# Variants of a minibinder against ribosomal RNA large subunit methyltransferase H

The target is ribosomal RNA large subunit methyltransferase H from Agrobacterium fabrum.

Target sequence: MRISIFAVGRLKSGPEKDLAARYIERLAKTGPAIGLEFSRVIEVGESRASNAETRKREEAAMLEKHLADGAVLVLLDERGKALDSPAFASLFGDLRDSGKRDLVIAIGGADGLDSALYDKATAVLNLGKLTWPHQIVRILIAEQLYRAVTILSGHPYHRV

Starting binder sequence: SNLTPEEKAAMTAMLEDDLEYLYQERRLIKAIMRRTRREDNNQPVLAMLQRLLTEAERDIVRTKAMLAAL

Predicted structure:
Amino acid sequence: MRISIFAVGRLKSGPEKDLAARYIERLAKTGPAIGLEFSRVIEVGESRASNAETRKREEAAMLEKHLADGAVLVLLDERGKALDSPAFASLFGDLRDSGKRDLVIAIGGADGLDSALYDKATAVLNLGKLTWPHQIVRILIAEQLYRAVTILSGHPYHRV
Amino acid sequence: SNLTPEEKAAMTAMLEDDLEYLYQERRLIKAIMRRTRREDNNQPVLAMLQRLLTEAERDIVRTKAMLAAL
Repeated sequence: MRISIFAVGRLKSGPEKDLAARYIERLAKTGPAIGLEFSRVIEVGESRASNAETRKREEAAMLEKHLADGAVLVLLDERGKALDSPAFASLFGDLRDSGKRDLVIAIGGADGLDSALYDKATAVLNLGKLTWPHQIVRILIAEQLYRAVTILSGHPYHRV
Repeated sequence: SNLTPEEKAAMTAMLEDDLEYLYQERRLIKAIMRRTRREDNNQPVLAMLQRLLTEAERDIVRTKAMLAAL
């Protein structure tokens, strides 16, 4: 199953971008062996429209261009479900085992996600009840995805 | 299970590579914590980064123990 991250907002150069990239690099290296292939991070700029509803709609239209037919859409939203690391890993494992080919994780901009996306979403998740800065959300999701792959792979730790 | 010399070498290389990634992750987490303290001292973010740091340090100790046991 191919996994992509769609993000409204660009990471600035700095240690947050570097840390998120490190988790993604480890995920991309280890995931293929268990049928989870990291594809890409798709970054788009926030909409320049003058009102929040138009901004959210334009940003959702950009996301929709990256959704293949039958793609799984996972939204990151504070109103979503909190999953622990085993439950998060099981969600991705079950979607893989059900024959899903493509999965996109969507991160909204400052205005949040357009309400129409919720009707298309397979899951709506949170990273805790707190509102996180965008750069921190990018680290948290990258780390959770890497951790999910380590759980599903069952790292072959053999004592000699 | 008994590992072949080839399997042992592959596991050693994998664990050494994991350890190098963990050292880089720890370095980056500490750098983000220093900047966060300096710029806005955001306590929820610092608490989250401390959890990531604790996990990275535990993974370092565990990875070193696995290398020593090969």

All structures and binding effects here are model predictions, so experiments might show something different.

1. The variant with alanine in place of Leu28, arginine in place of Ile32 and glutamine in place of Glu55 is predicted to lose much of the starting binder's affinity. Leu28 and Ile32, on the binder's first helix, originally cover target Pro15 and Leu19, while Glu55, on the second, only brushes target Arg147. The variant cannot be placed reliably. Lost hydrophobic packing is a plausible cause, and the start remains the running best.

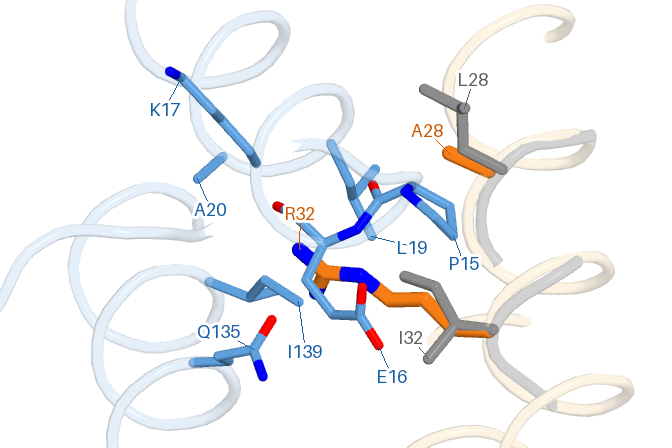
Alanine in place of Leu28 and arginine in place of Ile32, overlaid on the earlier pose near target Pro15, Glu16 and Leu19, with old side chains gray, new ones orange and target residues blue. In every panel, a dashed line is a polar contact in that particular model; the text counts only contacts that most of the models share.

2. With threonine in place of Pro44, the modelled bond with the target is about as strong as in the running best. This second-helix proline grazes target Leu130 and Trp132. Threonine meets both more fully, to no evident benefit, and is not kept.

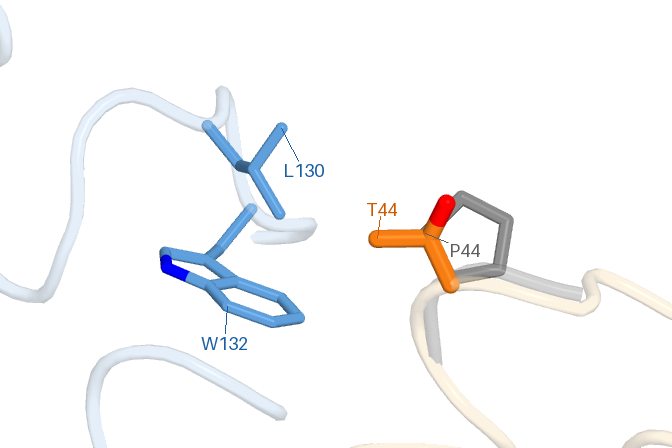
Threonine in place of Pro44, beside target Leu130 and Trp132.

3. The variant with only arginine in place of Ile32 is compared with the running best, and its predicted binding is far worse. Isoleucine nestles against target Pro15, Glu16 and Leu19, whereas arginine leaves no dependable bound arrangement. A long, charged side chain apparently fits badly despite the nearby glutamate, which could be enough to explain variant 1.

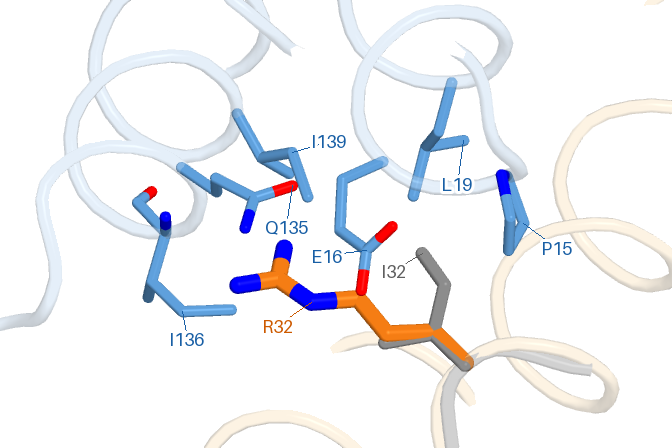
Arginine in place of Ile32, overlaid on the earlier pose near target Pro15, Glu16 and Leu19.

4. The variant with tyrosine in place of Pro44 is predicted to be affinity-preserving. The ring rests on target Leu130, which proline only skims, but extra bulk here seems to add little. Proline stays.

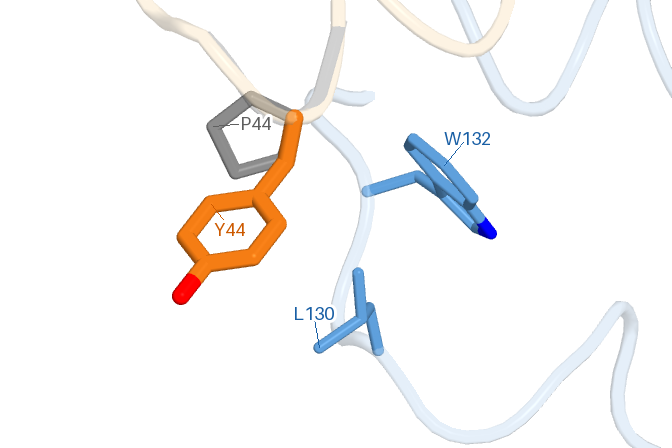
Tyrosine in place of Pro44, beside target Leu130 and Trp132.

5. The variant with valine in place of Leu70 is expected to keep roughly the affinity of the running best. Neither side chain at the binder's C-terminus makes lasting contact with the target. Binder Pro44 settles against target Leu130, but the mutation is not retained.

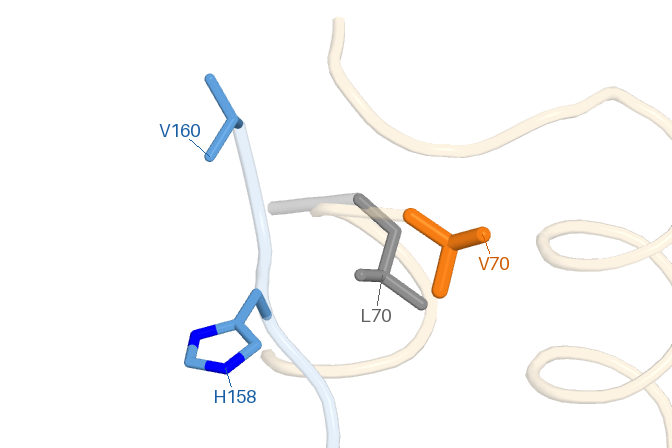
Valine in place of Leu70, with target His158 and Val160.

6. With tryptophan in place of Leu52, computed binding is about as strong as in the running best. This second-helix position trades target Glu143 for the hydrophobic Ile139 and Leu140. However, binder Ile29 loses target Leu19 and binder Met48 loses target Leu140, so gains and losses may cancel. Leucine stays.

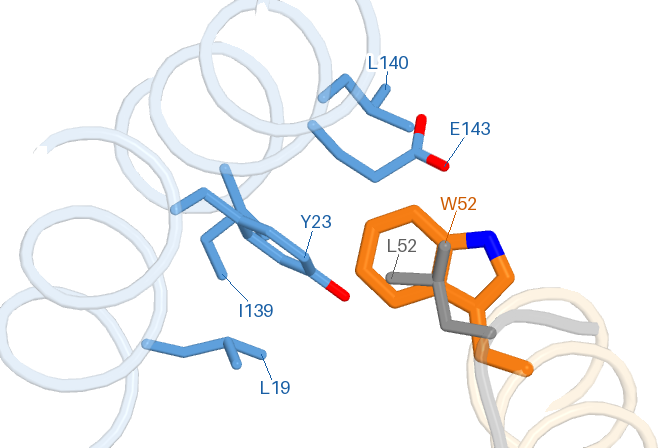
Tryptophan in place of Leu52, near target Ile139, Leu140 and Glu143.

7. The variant with glutamine in place of Leu22 is weighed against the running best, and its predicted binding is better. The first-helix leucine grazes target Arg26, while glutamine has no stable target partner. The benefit may be indirect, since binder Asp17 gains a salt bridge to target Arg26 and binder Pro44 comes to rest on target Leu130. This becomes the running best.

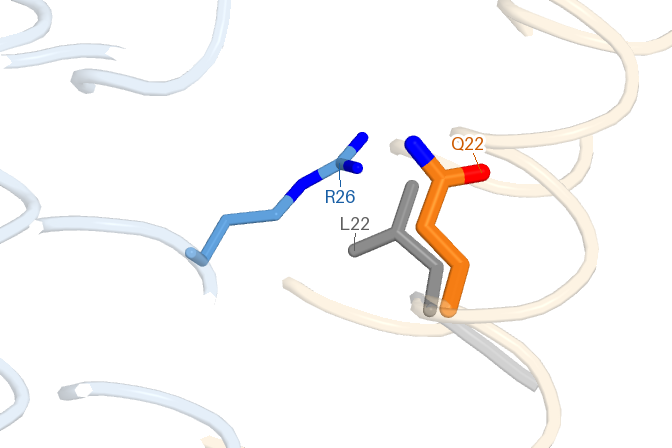
Glutamine in place of Leu22, near target Arg26.

8. The variant with aspartate in place of Glu25, glutamate in place of Leu28 and isoleucine in place of Val45 is predicted to be affinity-lowering. Position 45 keeps its contacts. Both new acids pair with target Arg22, and Asp25 also with target Arg26, but Glu25's hydrogen bond to target Tyr23 disappears and Glu28 approaches the like-charged target Asp18. The binder's Asp17 and Asp18 also lose their bridges to Arg26. These costs may outweigh the new pairings.

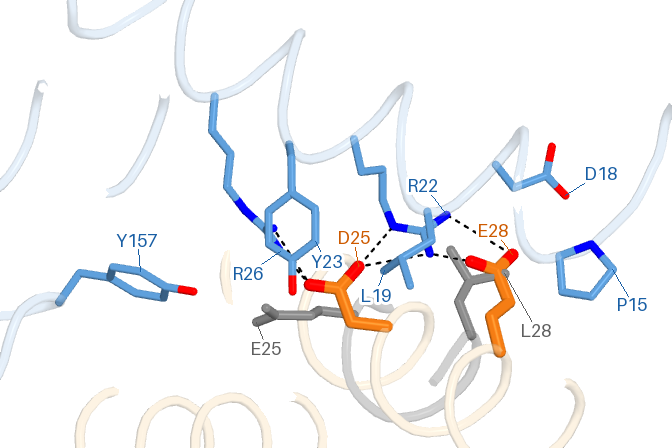
Glutamate in place of Leu28 and aspartate in place of Glu25, near target Asp18, Arg22, Tyr23 and Arg26.

9. With methionine in place of Ile32, the modelled bond is far weaker than in the running best. Methionine retains target Pro15, Glu16 and Leu19 and even reaches Ile139. Yet binder Glu25 loses its hold on target Tyr23, and binder Asp17 its bridge to target Arg26. The longer side chain may nudge the helix away from these distant partners.

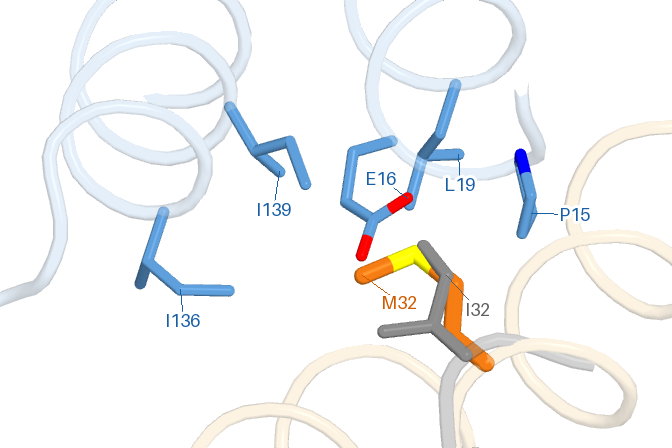
Methionine in place of Ile32, among target Pro15, Glu16, Leu19 and Ile139.

10. The variant with phenylalanine in place of Tyr21 is set against the running best, and its computed binding is better. Tyrosine, on the first helix, lies against target Arg22 and Arg26. Phenylalanine keeps both and adds target Tyr23 and Tyr146, perhaps because a ring without a hydroxyl is easier to bury. It joins Gln22 in the running best.

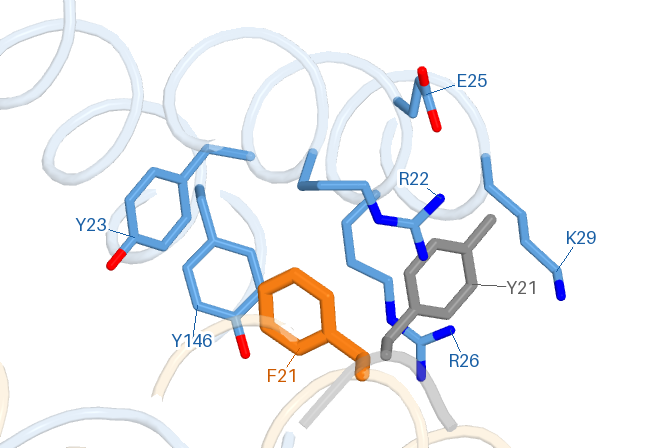
Phenylalanine in place of Tyr21, among target Arg22, Tyr23, Arg26 and Tyr146.

11. The variant with alanine in place of binder Asp18, methionine in place of Glu25 and lysine in place of Arg35 is predicted to be affinity-lowering. Alanine gives up a salt bridge to target Arg26 and a hydrogen bond to target His155. Methionine touches target Tyr23 without glutamate's hydrogen bond, while lysine preserves the bridge to target Glu16. The lost acids seem the likelier cause.

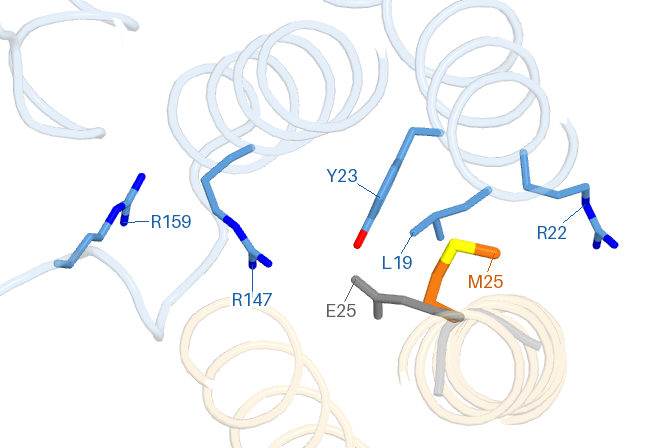
Methionine in place of Glu25, near target Leu19, Arg22 and Tyr23.

12. The variant with histidine in place of Leu28, phenylalanine in place of Arg35 and threonine in place of Asp59 is expected to lose a great deal of affinity. Histidine lacks leucine's contact with target Pro15. Salt bridges also vanish between position 35 and target Glu16, and between second-helix position 59 and target Arg147. Any of these losses could contribute.

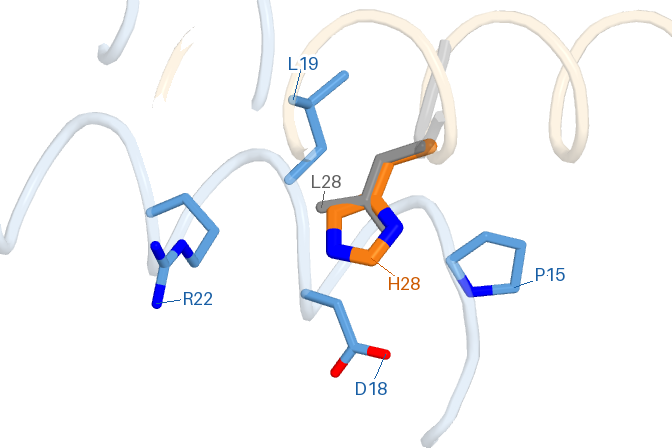
Histidine in place of Leu28, near target Pro15, Asp18 and Leu19.

13. With valine in place of Leu15, aspartate in place of Glu25 and methionine in place of Leu28, predicted binding is far weaker than in the running best. Position 15 has no settled contact either way, and position 28 exchanges target Pro15 for Arg22. As in variant 8, Asp25 bridges to target Arg22 and Arg26 instead of bonding to Tyr23, while binder Asp17 and Asp18 lose Arg26. Aspartate may be too short to do glutamate's job.

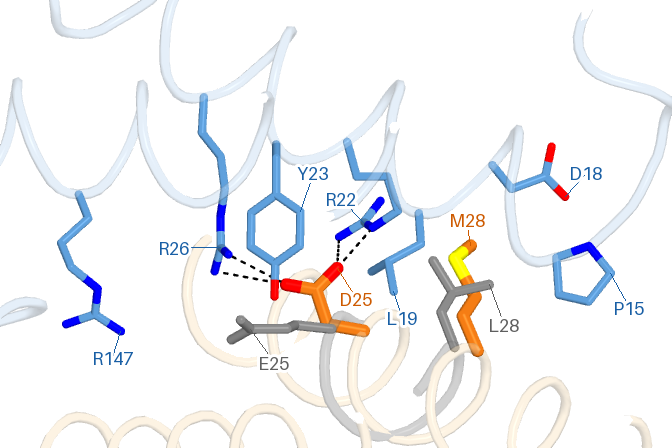
Methionine in place of Leu28 and aspartate in place of Glu25, near target Leu19, Arg22, Tyr23 and Arg26.

14. The variant with glycine in place of Asp40 is compared with the running best, and its modelled binding is about equivalent. Neither residue engages the target from this spot late in the first helix. Binder Arg62 gains contact with target Tyr157 without apparent benefit, and aspartate stays.

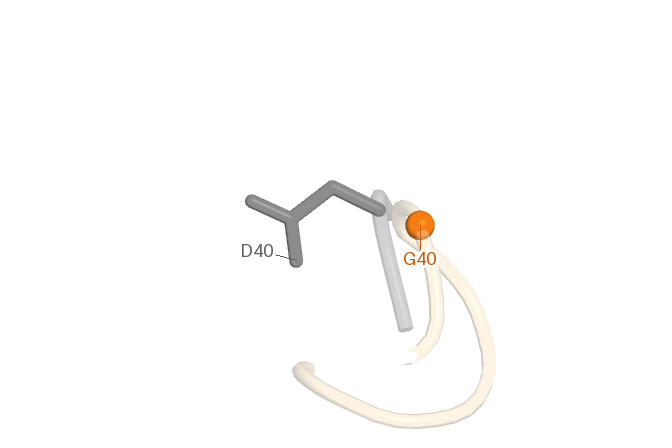
Glycine in place of Asp40, with no target residue close enough to draw.

15. The variant with alanine in place of Pro44 is computed to be affinity-preserving. Contact with target Leu130 loosens, while binder Met66 picks up target Tyr157. As with threonine and tyrosine, side-chain size seems to matter little here, and proline remains.

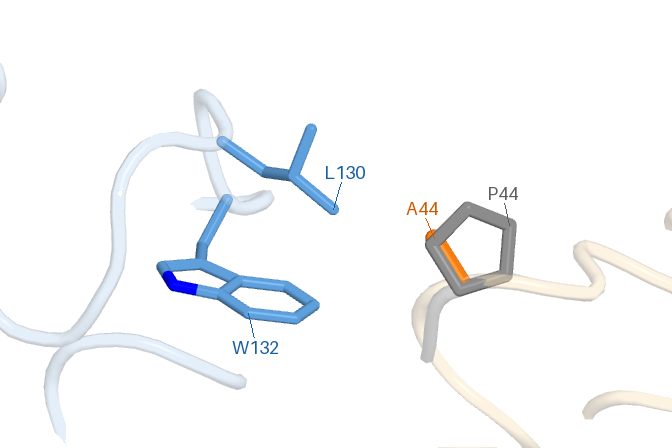
Alanine in place of Pro44, beside target Leu130 and Trp132.

16. The variant with glutamate in place of Asp17 is predicted to keep about the affinity of the running best. Either acid bridges from the first helix to target Arg26 and Lys29, whose flexible side chains probably absorb the difference in length. Aspartate is retained.

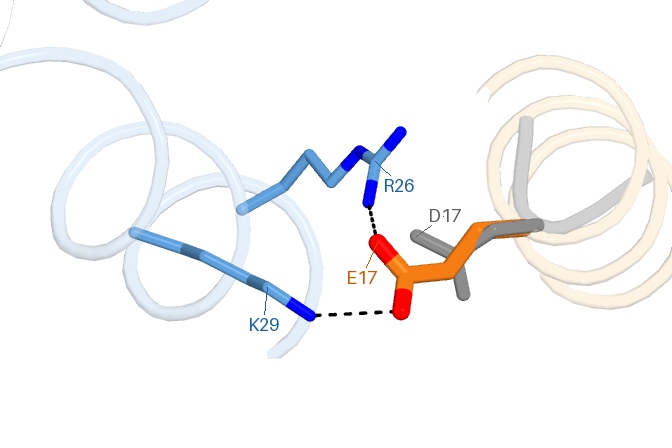
Glutamate in place of Asp17, beside target Arg26 and Lys29.

17. With aspartate in place of Gln24, threonine in place of Ile32 and lysine in place of Arg35, the modelled bond is stronger than in the running best. Asp24 turns a glancing contact with target Arg22 into a salt bridge. Thr32 keeps target Glu16 but loses Pro15 and Leu19, while Lys35 holds both Pro15 and the bridge to Glu16. The new bridge is a plausible contributor, though no variant isolates it. All three first-helix mutations enter the running best.

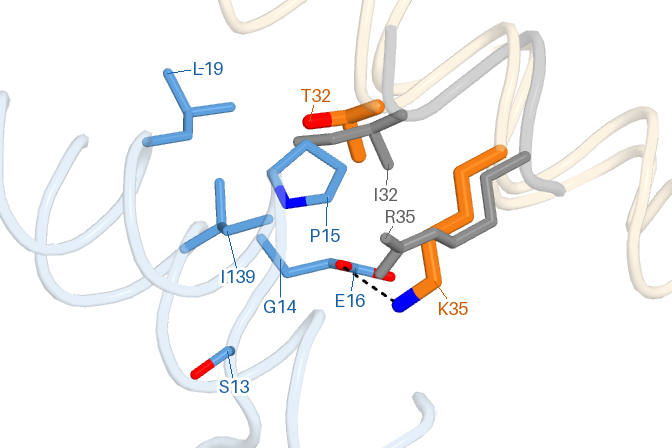
Threonine in place of Ile32 and lysine in place of Arg35, near target Pro15, Glu16 and Leu19.

18. The variant with alanine in place of Arg38 is weighed against the running best, and its predicted binding is about equivalent. Neither residue at this first-helix position holds on to the target, which probably explains the indifference. Arginine stays.

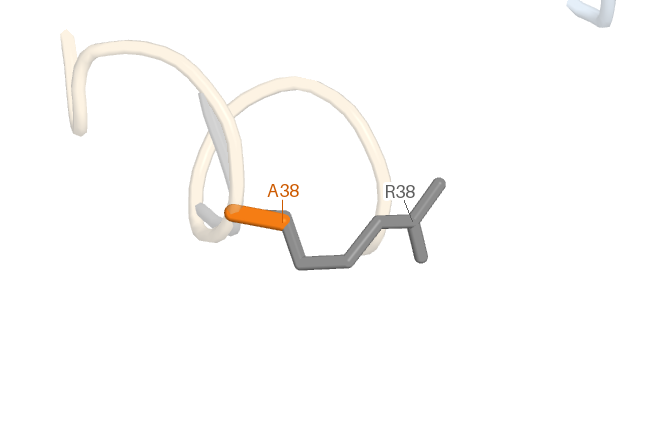
Alanine in place of Arg38, with no target residue close enough to draw.

The overall best is variant 17, which differs from the start by Phe21, Gln22, Asp24, Thr32 and Lys35. It is predicted to bind far better than the start, with a confidently modelled interface.

Final binder sequence: SNLTPEEKAAMTAMLEDDLEFQYDERRLIKATMRKTRREDNNQPVLAMLQRLLTEAERDIVRTKAMLAAL

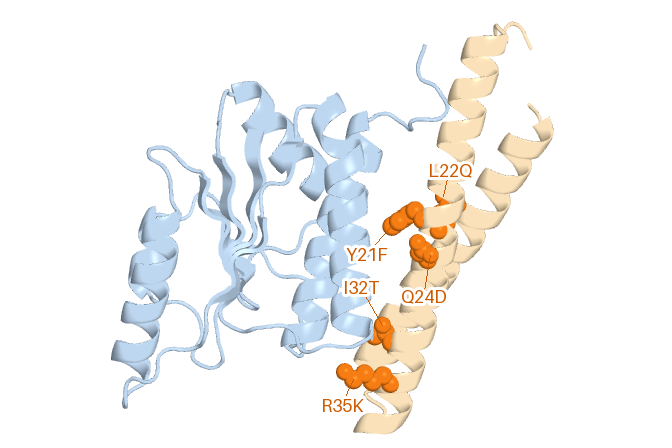
The whole final complex, with the target pale blue, the binder pale orange and side chains that differ from the start as orange spheres.

The predictions favor a first helix that matches the target's charges around a hydrophobic center. Acids at binder positions 17, 18 and 24 meet the basic patch of target Arg22, Arg26 and Lys29, and lysine or arginine at 35 pairs with target Glu16. Between them, phenylalanine at 21 lies against target Tyr23 and Tyr146, glutamate at 25 hydrogen-bonds to Tyr23, and binder Leu28 and Ile29 cover target Leu19. Glutamine is preferred to leucine at 22, and position 32 seems to suit a compact, beta-branched residue such as isoleucine or threonine. On the second helix, hydrophobic Val45 and Met48 rest on target Trp132, Glu55 pairs with target Arg147, and Thr63 and Met66 meet target Tyr157.

The predictions most clearly disfavor long side chains such as arginine or methionine at binder position 32. They also argue against replacing binder Glu25 or Leu28, or removing the charges at 18, 35 and 59, although that evidence comes only from combined mutations. The substitutions tried at 38, 40, 44, 52 and 70 make little predicted difference.